# Nanobody swaps against a Eubacteriales FeS cluster biogenesis domain-containing protein

Target sequence: MSIELTQAAKDQLDKMLSDDRYMRIALNKTGCCNFTLDFYVDRMRSKDELIDVDGYGFLISELEKPILDSVVKIDYGRKGIFKDFRAVMR

Starting nanobody (VHH): QVQLVESGGGLVQPGGSLRLSCAASGSISLIIYMGWYRQAPGEQRESVASMTFGGSTNYADSVKGRFTISRDNAKNTVALQMNSLKPEDTAVYYCHALILQGNYFRLYWGQGTQVTVSS

Co-folded model of the target and the binder:
Amino acid sequence: MSIELTQAAKDQLDKMLSDDRYMRIALNKTGCCNFTLDFYVDRMRSKDELIDVDGYGFLISELEKPILDSVVKIDYGRKGIFKDFRAVMR
Amino acid sequence: QVQLVESGGGLVQPGGSLRLSCAASGSISLIIYMGWYRQAPGEQRESVASMTFGGSTNYADSVKGRFTISRDNAKNTVALQMNSLKPEDTAVYYCHALILQGNYFRLYWGQGTQVTVSS
């Protein structure tokens, strides 16, 4: 399957990423049984998989793979009172 | 609210077969995956098989070639065909699902169904 980046996401990635730094997508526990998908800059570690998303490198673990099957695109924009990346689901 | 209901457990002789079924009901918008865990007495739950919304499957090494996860005609039901059963397959089998609700992914578990493989 393929995931697209919006132009807003590409523009923000161009500002944030540098050599040996990639965008991590991580499943983060927020309660007993609730999880969110978080985005942050990180370096590659031994257990990571580096995937290509529309020409940009993203880091994931085995935990995120099933969720990414349902992601259509990644955008950057308003998220409450802040701006952040978000995954647009099918 | 979502509920997962398992069926199909029971007692079977070694070498036999069972088919487990799990139906998800309630206010369901998007199921990310459904699958099966099992737990024997005194052990931790272990993953057995799972299937994503897109049809990708994953199996524990101990069940590959013997167990098959499938989706029936309704997207909210999965089945586990268990062939060539062994005594070490004896466990409570739990359906589980990861479901997107609002801004959160939420994990649901069924109550479990007992599978016993004994002569």

The site on the target combined strand residues, including Leu27, Asn34 to Leu37 and Met89, with helical Pro66, Ile67 and Ser70 and the loop residues Cys33 and Arg90. The nanobody's CDR1 and CDR2 initially lay against Pro66, Ile67, Asp69 and Arg90, while CDR3 ran along Cys33 to Thr36 and reached Ile67 and Met89.

All structures and changes in binding described here were computed, and none was measured. Each mutant was compared with the parent sequence, meaning the best design up to that point. Swaps always refer to the nanobody, which is numbered sequentially along its chain.

## L30W/Y104L/R106F

In the starting nanobody, Leu30 grazed the target's Ser70, Met89 and Arg90, and Tyr104 rested on Thr36. Arg106 lay against the target's Cys33 and hydrogen-bonded to Asn34.

Predicted binding was far weaker, and the mutant could not be placed reliably. Tryptophan may have crowded position 30, but the three swaps could not be separated.

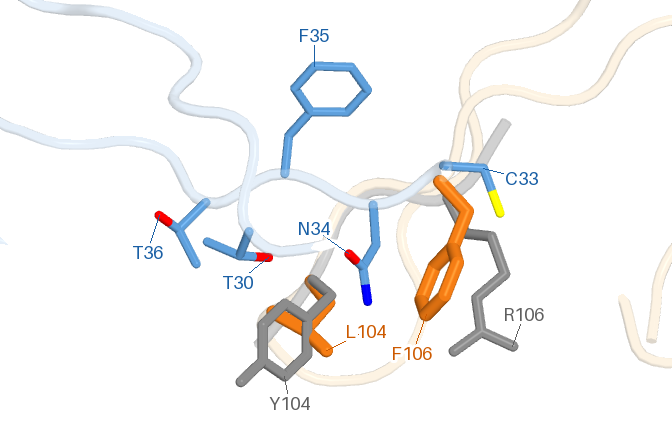
Y104L and R106F beside target Cys33 to Thr36, with old side chains in gray, new ones in orange and target residues in blue. In every panel, a dashed line is a polar contact in that particular model; the description keeps to bonds found in a majority of the models.

## S56Y/R106Y/L107Q

Ser56 in CDR2 only brushed the target's Asp69. Arg106 met target Cys33 and Asn34, and Leu107 shared a backbone hydrogen bond with Cys33.

This mutant was inferior by the score and had no dependable pose. Glutamine can make the same backbone bond as leucine, so the old contacts pointed to no obvious cause.

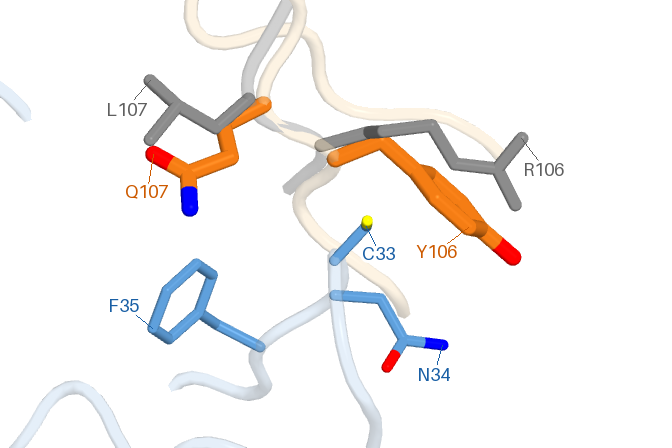
L107Q and R106Y with target Cys33, Asn34 and Phe35.

## F53E/F105H

Phe53 leaned on the target's Arg90. Phe105 sat among target Phe35, Ile67 and Met89 and paired its backbone with Phe35.

Predicted affinity decreased sharply, leaving the binding mode uncertain. Glutamate could in principle pair with arginine, but both swaps replaced a hydrophobic ring with a more polar group. Histidine was plausibly a poor match for the nonpolar surroundings of position 105.

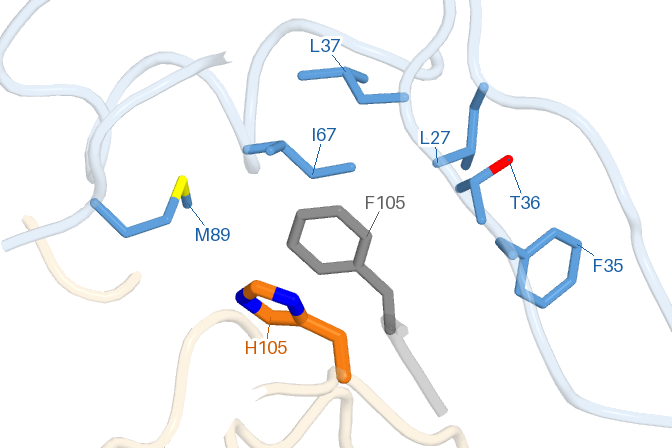
F105H overlaid on the parent's pose, with target Leu27, Phe35, Leu37, Ile67 and Met89.

## R106G

This swap removed the arginine side chain that touched the target's Cys33 and bonded to Asn34.

Predicted binding was about the same, and the parent sequence stayed. Gly106 hardly reached Cys33, and the nanobody shifted. Its Leu30 met target Pro66 and Ile67 and its Ile32 met Leu63, while Tyr33 and Thr52 left Pro66 and Thr52 lost its bond to Asp69. The arginine seemed dispensable, although the new contacts may have offset its loss.

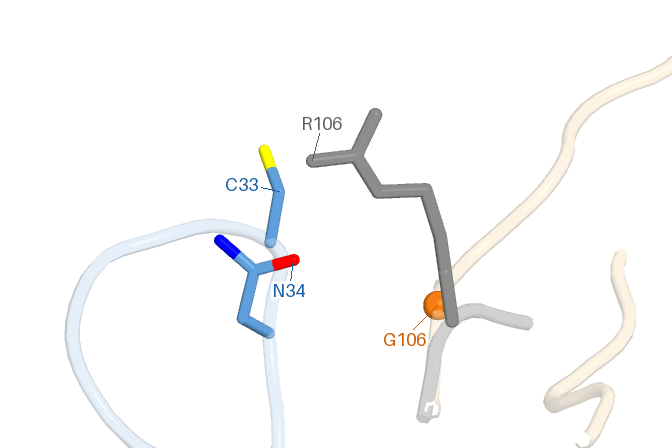
R106G next to target Cys33 and Asn34.

## L100G/Y104N

Both positions were in CDR3, where Leu100 touched the target's Met89 and Tyr104 covered Thr36.

The modelled interaction got stronger, and this mutant became the parent sequence. Gly100 made no persistent contact, and Asn104 only skimmed target Phe35 and Thr36. Elsewhere, the nanobody's Asn103 now packed against target Leu37, and Leu30 against Arg90. Glycine and asparagine both tolerate unusual backbone angles, so together they may have let the loop settle more comfortably.

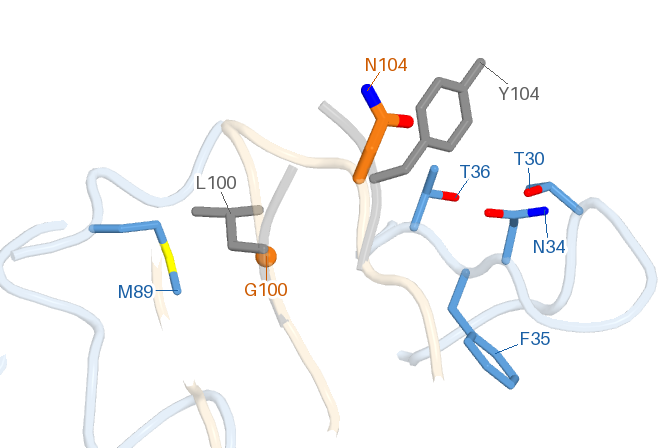
Y104N and L100G with target Asn34, Phe35, Thr36 and Met89.

## F53Y

A hydroxyl was added to the CDR2 ring that lay against the target's Arg90.

The result was neither a predicted gain nor a loss, so the swap was not kept. Tyr53 held the same contact, and the nanobody's Asn103 also touched target Thr36. Either aromatic ring apparently served as a surface for the arginine.

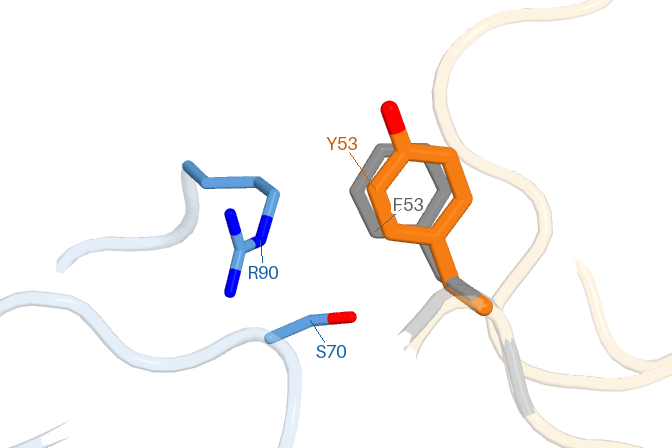
F53Y near target Ser70 and Arg90.

## N103Y

Asn103 in CDR3 packed against the target's Leu37 and hydrogen-bonded to its backbone.

Predicted affinity decreased. Tyr103 lay on target Arg86 instead, with neither link to Leu37. The nanobody's Leu30 also left Arg90, though Thr52 gained packing on Asp69. A small amide probably suited the exposed strand backbone better than a large ring did.

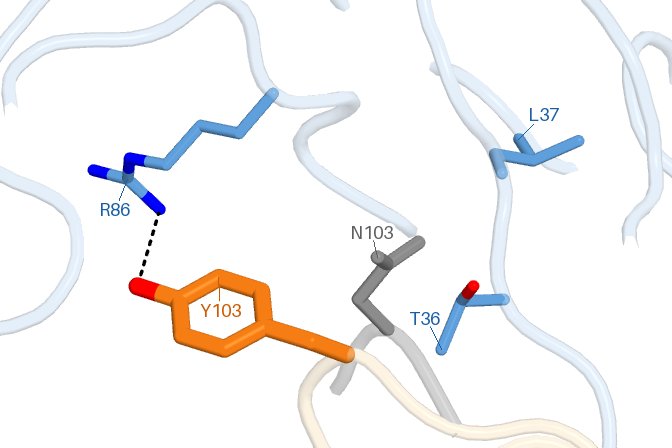
N103Y with target Thr36, Leu37 and Arg86.

## Y33W/N103L/F105Y

Tyr33 rested on the target's Pro66, and Asn103 engaged Leu37. Phe105 was surrounded by target Leu27, Phe35, Ile67 and Met89.

The predicted loss was large, and no trustworthy pose emerged. Leucine lacked the amide at 103, tyrosine brought a hydroxyl to a hydrophobic patch, and tryptophan added bulk at 33. Any of these could have contributed.

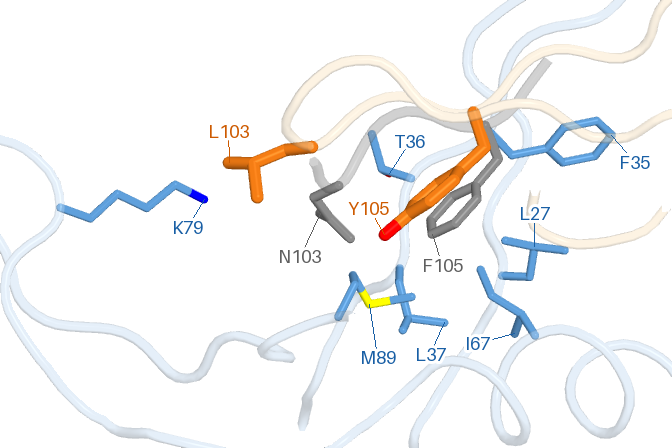
F105Y and N103L with target Leu27, Phe35, Leu37, Ile67 and Met89.

## N103F/N104M/R106N

Asn103 bonded to the backbone of the target's Leu37, Asn104 lightly touched Phe35 and Thr36, and Arg106 lay along Cys33 and Asn34.

By the score, this mutant was far inferior. Phe103 met target Lys79 and Arg86, Met104 packed against Asn34 and Thr36, and Asn106 hydrogen-bonded to Asn34. The nanobody's Leu30 lost Arg90. As with tyrosine, a ring at 103 gave up Leu37, which likely explained part of the drop.

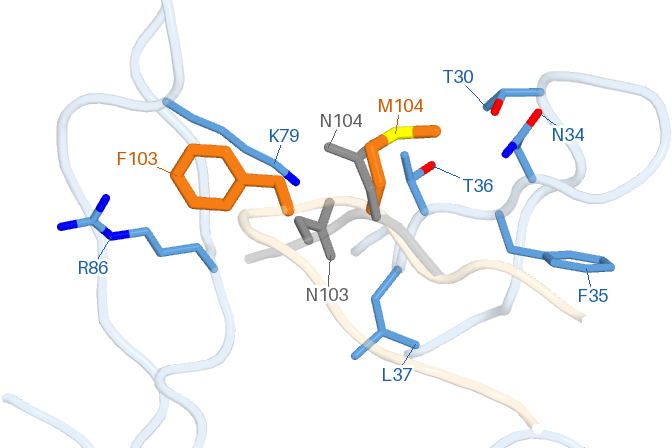
N103F and N104M with target Asn34 to Leu37, Lys79 and Arg86.

## F53S

Serine replaced the phenylalanine that supported the target's Arg90.

Predicted binding was weaker. Ser53 formed a hydrogen bond to target Ser70, but both it and the nanobody's Leu30 lacked packing on Arg90. One exposed hydrogen bond, competing with water, apparently could not replace a ring lying against an arginine.

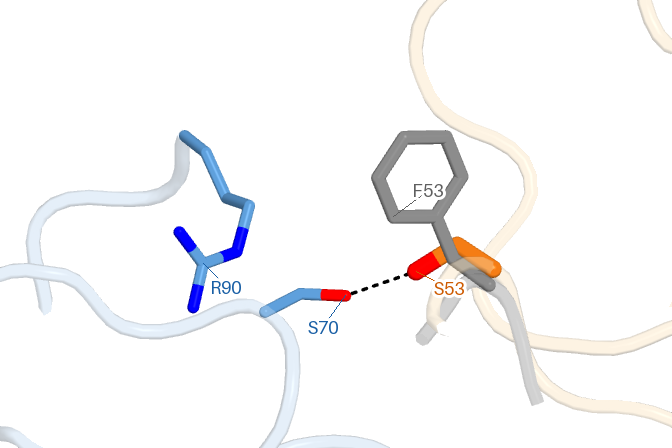
F53S alongside target Ser70 and Arg90.

## Y33S/F53Y/L98F

These swaps spanned all three CDRs. Tyr33 touched the target's Pro66, Phe53 touched Arg90, and Leu98 reached only Ile67.

Predicted affinity increased, and all three were carried into the new parent sequence. Phe98 contacted target Leu27 and Phe35 as well as Ile67, Tyr53 stayed on Arg90, and Ser33 had no lasting partner. The nanobody's Phe105 added Thr36. F53Y alone had been neutral, so fuller hydrophobic packing at 98 was a plausible cause, possibly helped by reduced bulk at 33.

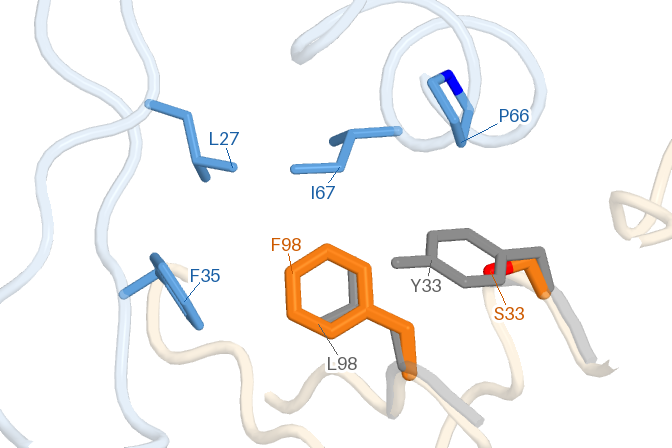
L98F and Y33S with target Leu27, Phe35, Pro66 and Ile67.

## F98Y/F105Y/R106L

Phe98 and Phe105 shared the target's Phe35 and Ile67, with the former also on Leu27 and the latter on Thr36 and Met89. Arg106 flanked target Cys33 and Asn34.

The modelled interaction got much weaker, and its geometry was uncertain. Burying two hydroxyls among nonpolar side chains could have been costly, although R106L was not ruled out.

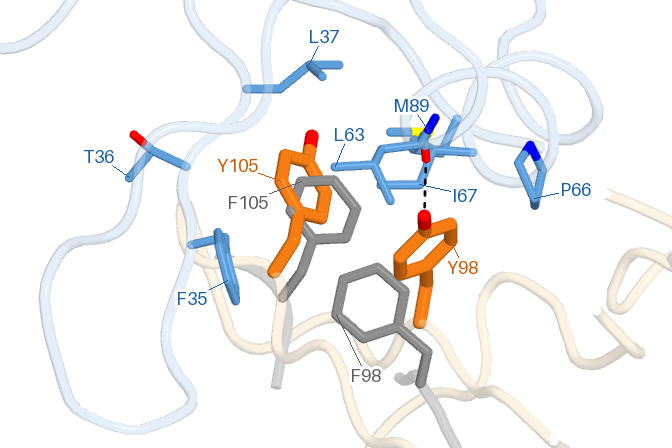
F105Y and F98Y with target Phe35, Leu37, Pro66, Ile67 and Met89.

## F98M

A flexible, sulfur-containing chain replaced the ring that touched the target's Leu27, Phe35 and Ile67.

Predicted affinity was essentially unchanged, and Phe98 was retained. Met98 kept target Phe35 and Ile67 but missed Leu27. This suggested that a well-fitting nonpolar side chain mattered more than aromaticity or the Leu27 contact itself.

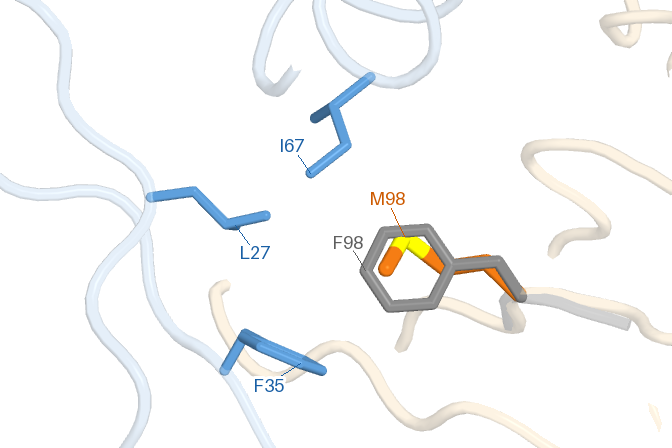
F98M among target Leu27, Phe35 and Ile67.

## L30N/F98W/R106L

In this parent sequence, Leu30 lay on the target's Met89, Phe98 on Leu27, Phe35 and Ile67, and Arg106 on Cys33 and Asn34.

The combination gave a predicted loss. Asn30 made no steady contact, Leu106 kept the arginine's partners, and Trp98 added target Pro66 to its own. The nanobody's Ile32 and Thr52 came off Pro66, and Tyr53 came off Arg90. The larger ring may have pushed CDR1 and CDR2 away, or the polar residue at 30 may have loosened them.

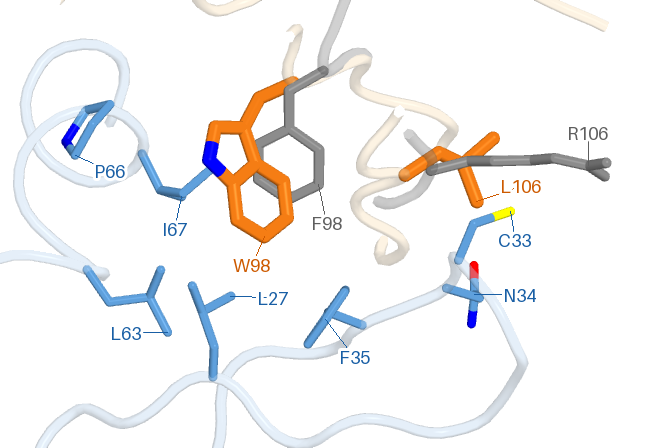
F98W and R106L with target Leu27, Cys33 to Phe35, Pro66 and Ile67.

## T52R/F98Y

Thr52 touched the target's Pro66 and hydrogen-bonded to Asp69, while Phe98 sat against Leu27, Phe35 and Ile67.

Predicted binding was much weaker, with no reliable placement. Arginine might have paired with the aspartate, but could have been too long for the space. Tyrosine at 98 again accompanied a large drop, consistent with an unwelcome hydroxyl, though it was never tested alone.

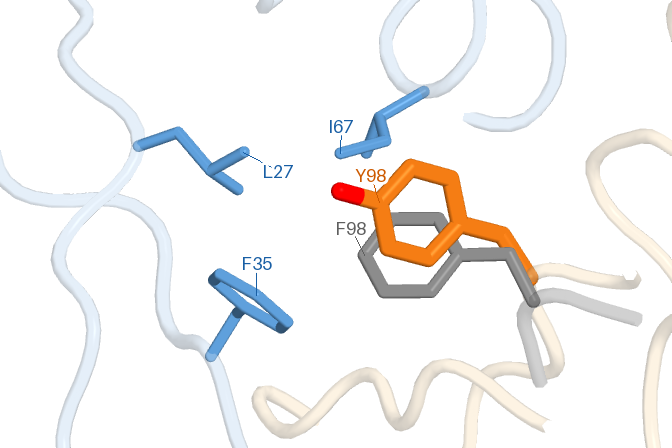
F98Y facing target Leu27, Phe35 and Ile67.

## L30I

Leu30 in CDR1, which packed against the target's Met89, was exchanged for its beta-branched isomer.

The mutant was superior by the score and was kept. Ile30 stayed on Met89, while the nanobody's Asn103 gained a backbone-to-backbone hydrogen bond with target Leu37 and bonds to the backbones of Phe85 and Ala87. Thr52 lost its bond to target Asp69, and Phe105 lost packing on Phe35 and Thr36. The local contact did not explain the gain; a subtle reseating may have favored the bonds at 103.

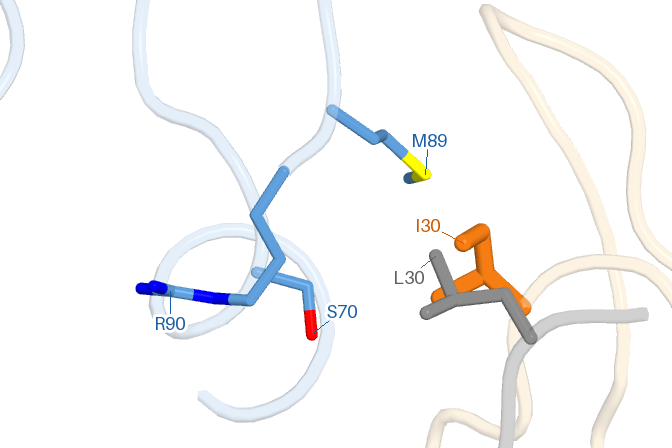
L30I with target Ser70, Met89 and Arg90.

## The overall best design

The best design carried L30I/Y33S/F53Y/L98F/L100G/Y104N. Its predicted binding was far stronger than that of the starting nanobody, and its interface was modelled with confidence.

Final sequence: QVQLVESGGGLVQPGGSLRLSCAASGSISIIISMGWYRQAPGEQRESVASMTYGGSTNYADSVKGRFTISRDNAKNTVALQMNSLKPEDTAVYYCHAFIGQGNNFRLYWGQGTQVTVSS

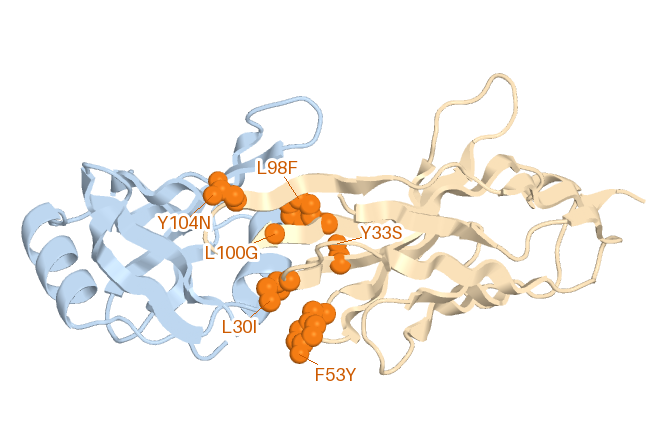
The final complex, with the target in pale blue, the nanobody in pale orange and side chains that differ from the start as orange spheres.

## What the target wanted from a binder

The predictions favored hydrophobic cover for the target's Leu27, Phe35, Pro66, Ile67 and Met89. The nanobody supplied it with isoleucines at 30 and 32, phenylalanine or methionine at 98, and phenylalanine at 105, with Thr52 also on Pro66. An aromatic ring at 53 suited target Arg90.

They also favored hydrogen bonds to the target's backbone. The nanobody's main chain at 105 and 107 paired with target Phe35 and Cys33, and the small, polar Asn103 engaged Leu37, Phe85 and Ala87. Large side chains were not required at 33, 100, 104 or 106.

The clearest things to avoid were tyrosine at 103 and serine at 53, each a predicted loss on its own. Tyrosine or tryptophan at 98, more polar rings at 105, tryptophan or asparagine at 30, and arginine at 52 also looked unfavorable, but appeared only alongside other swaps.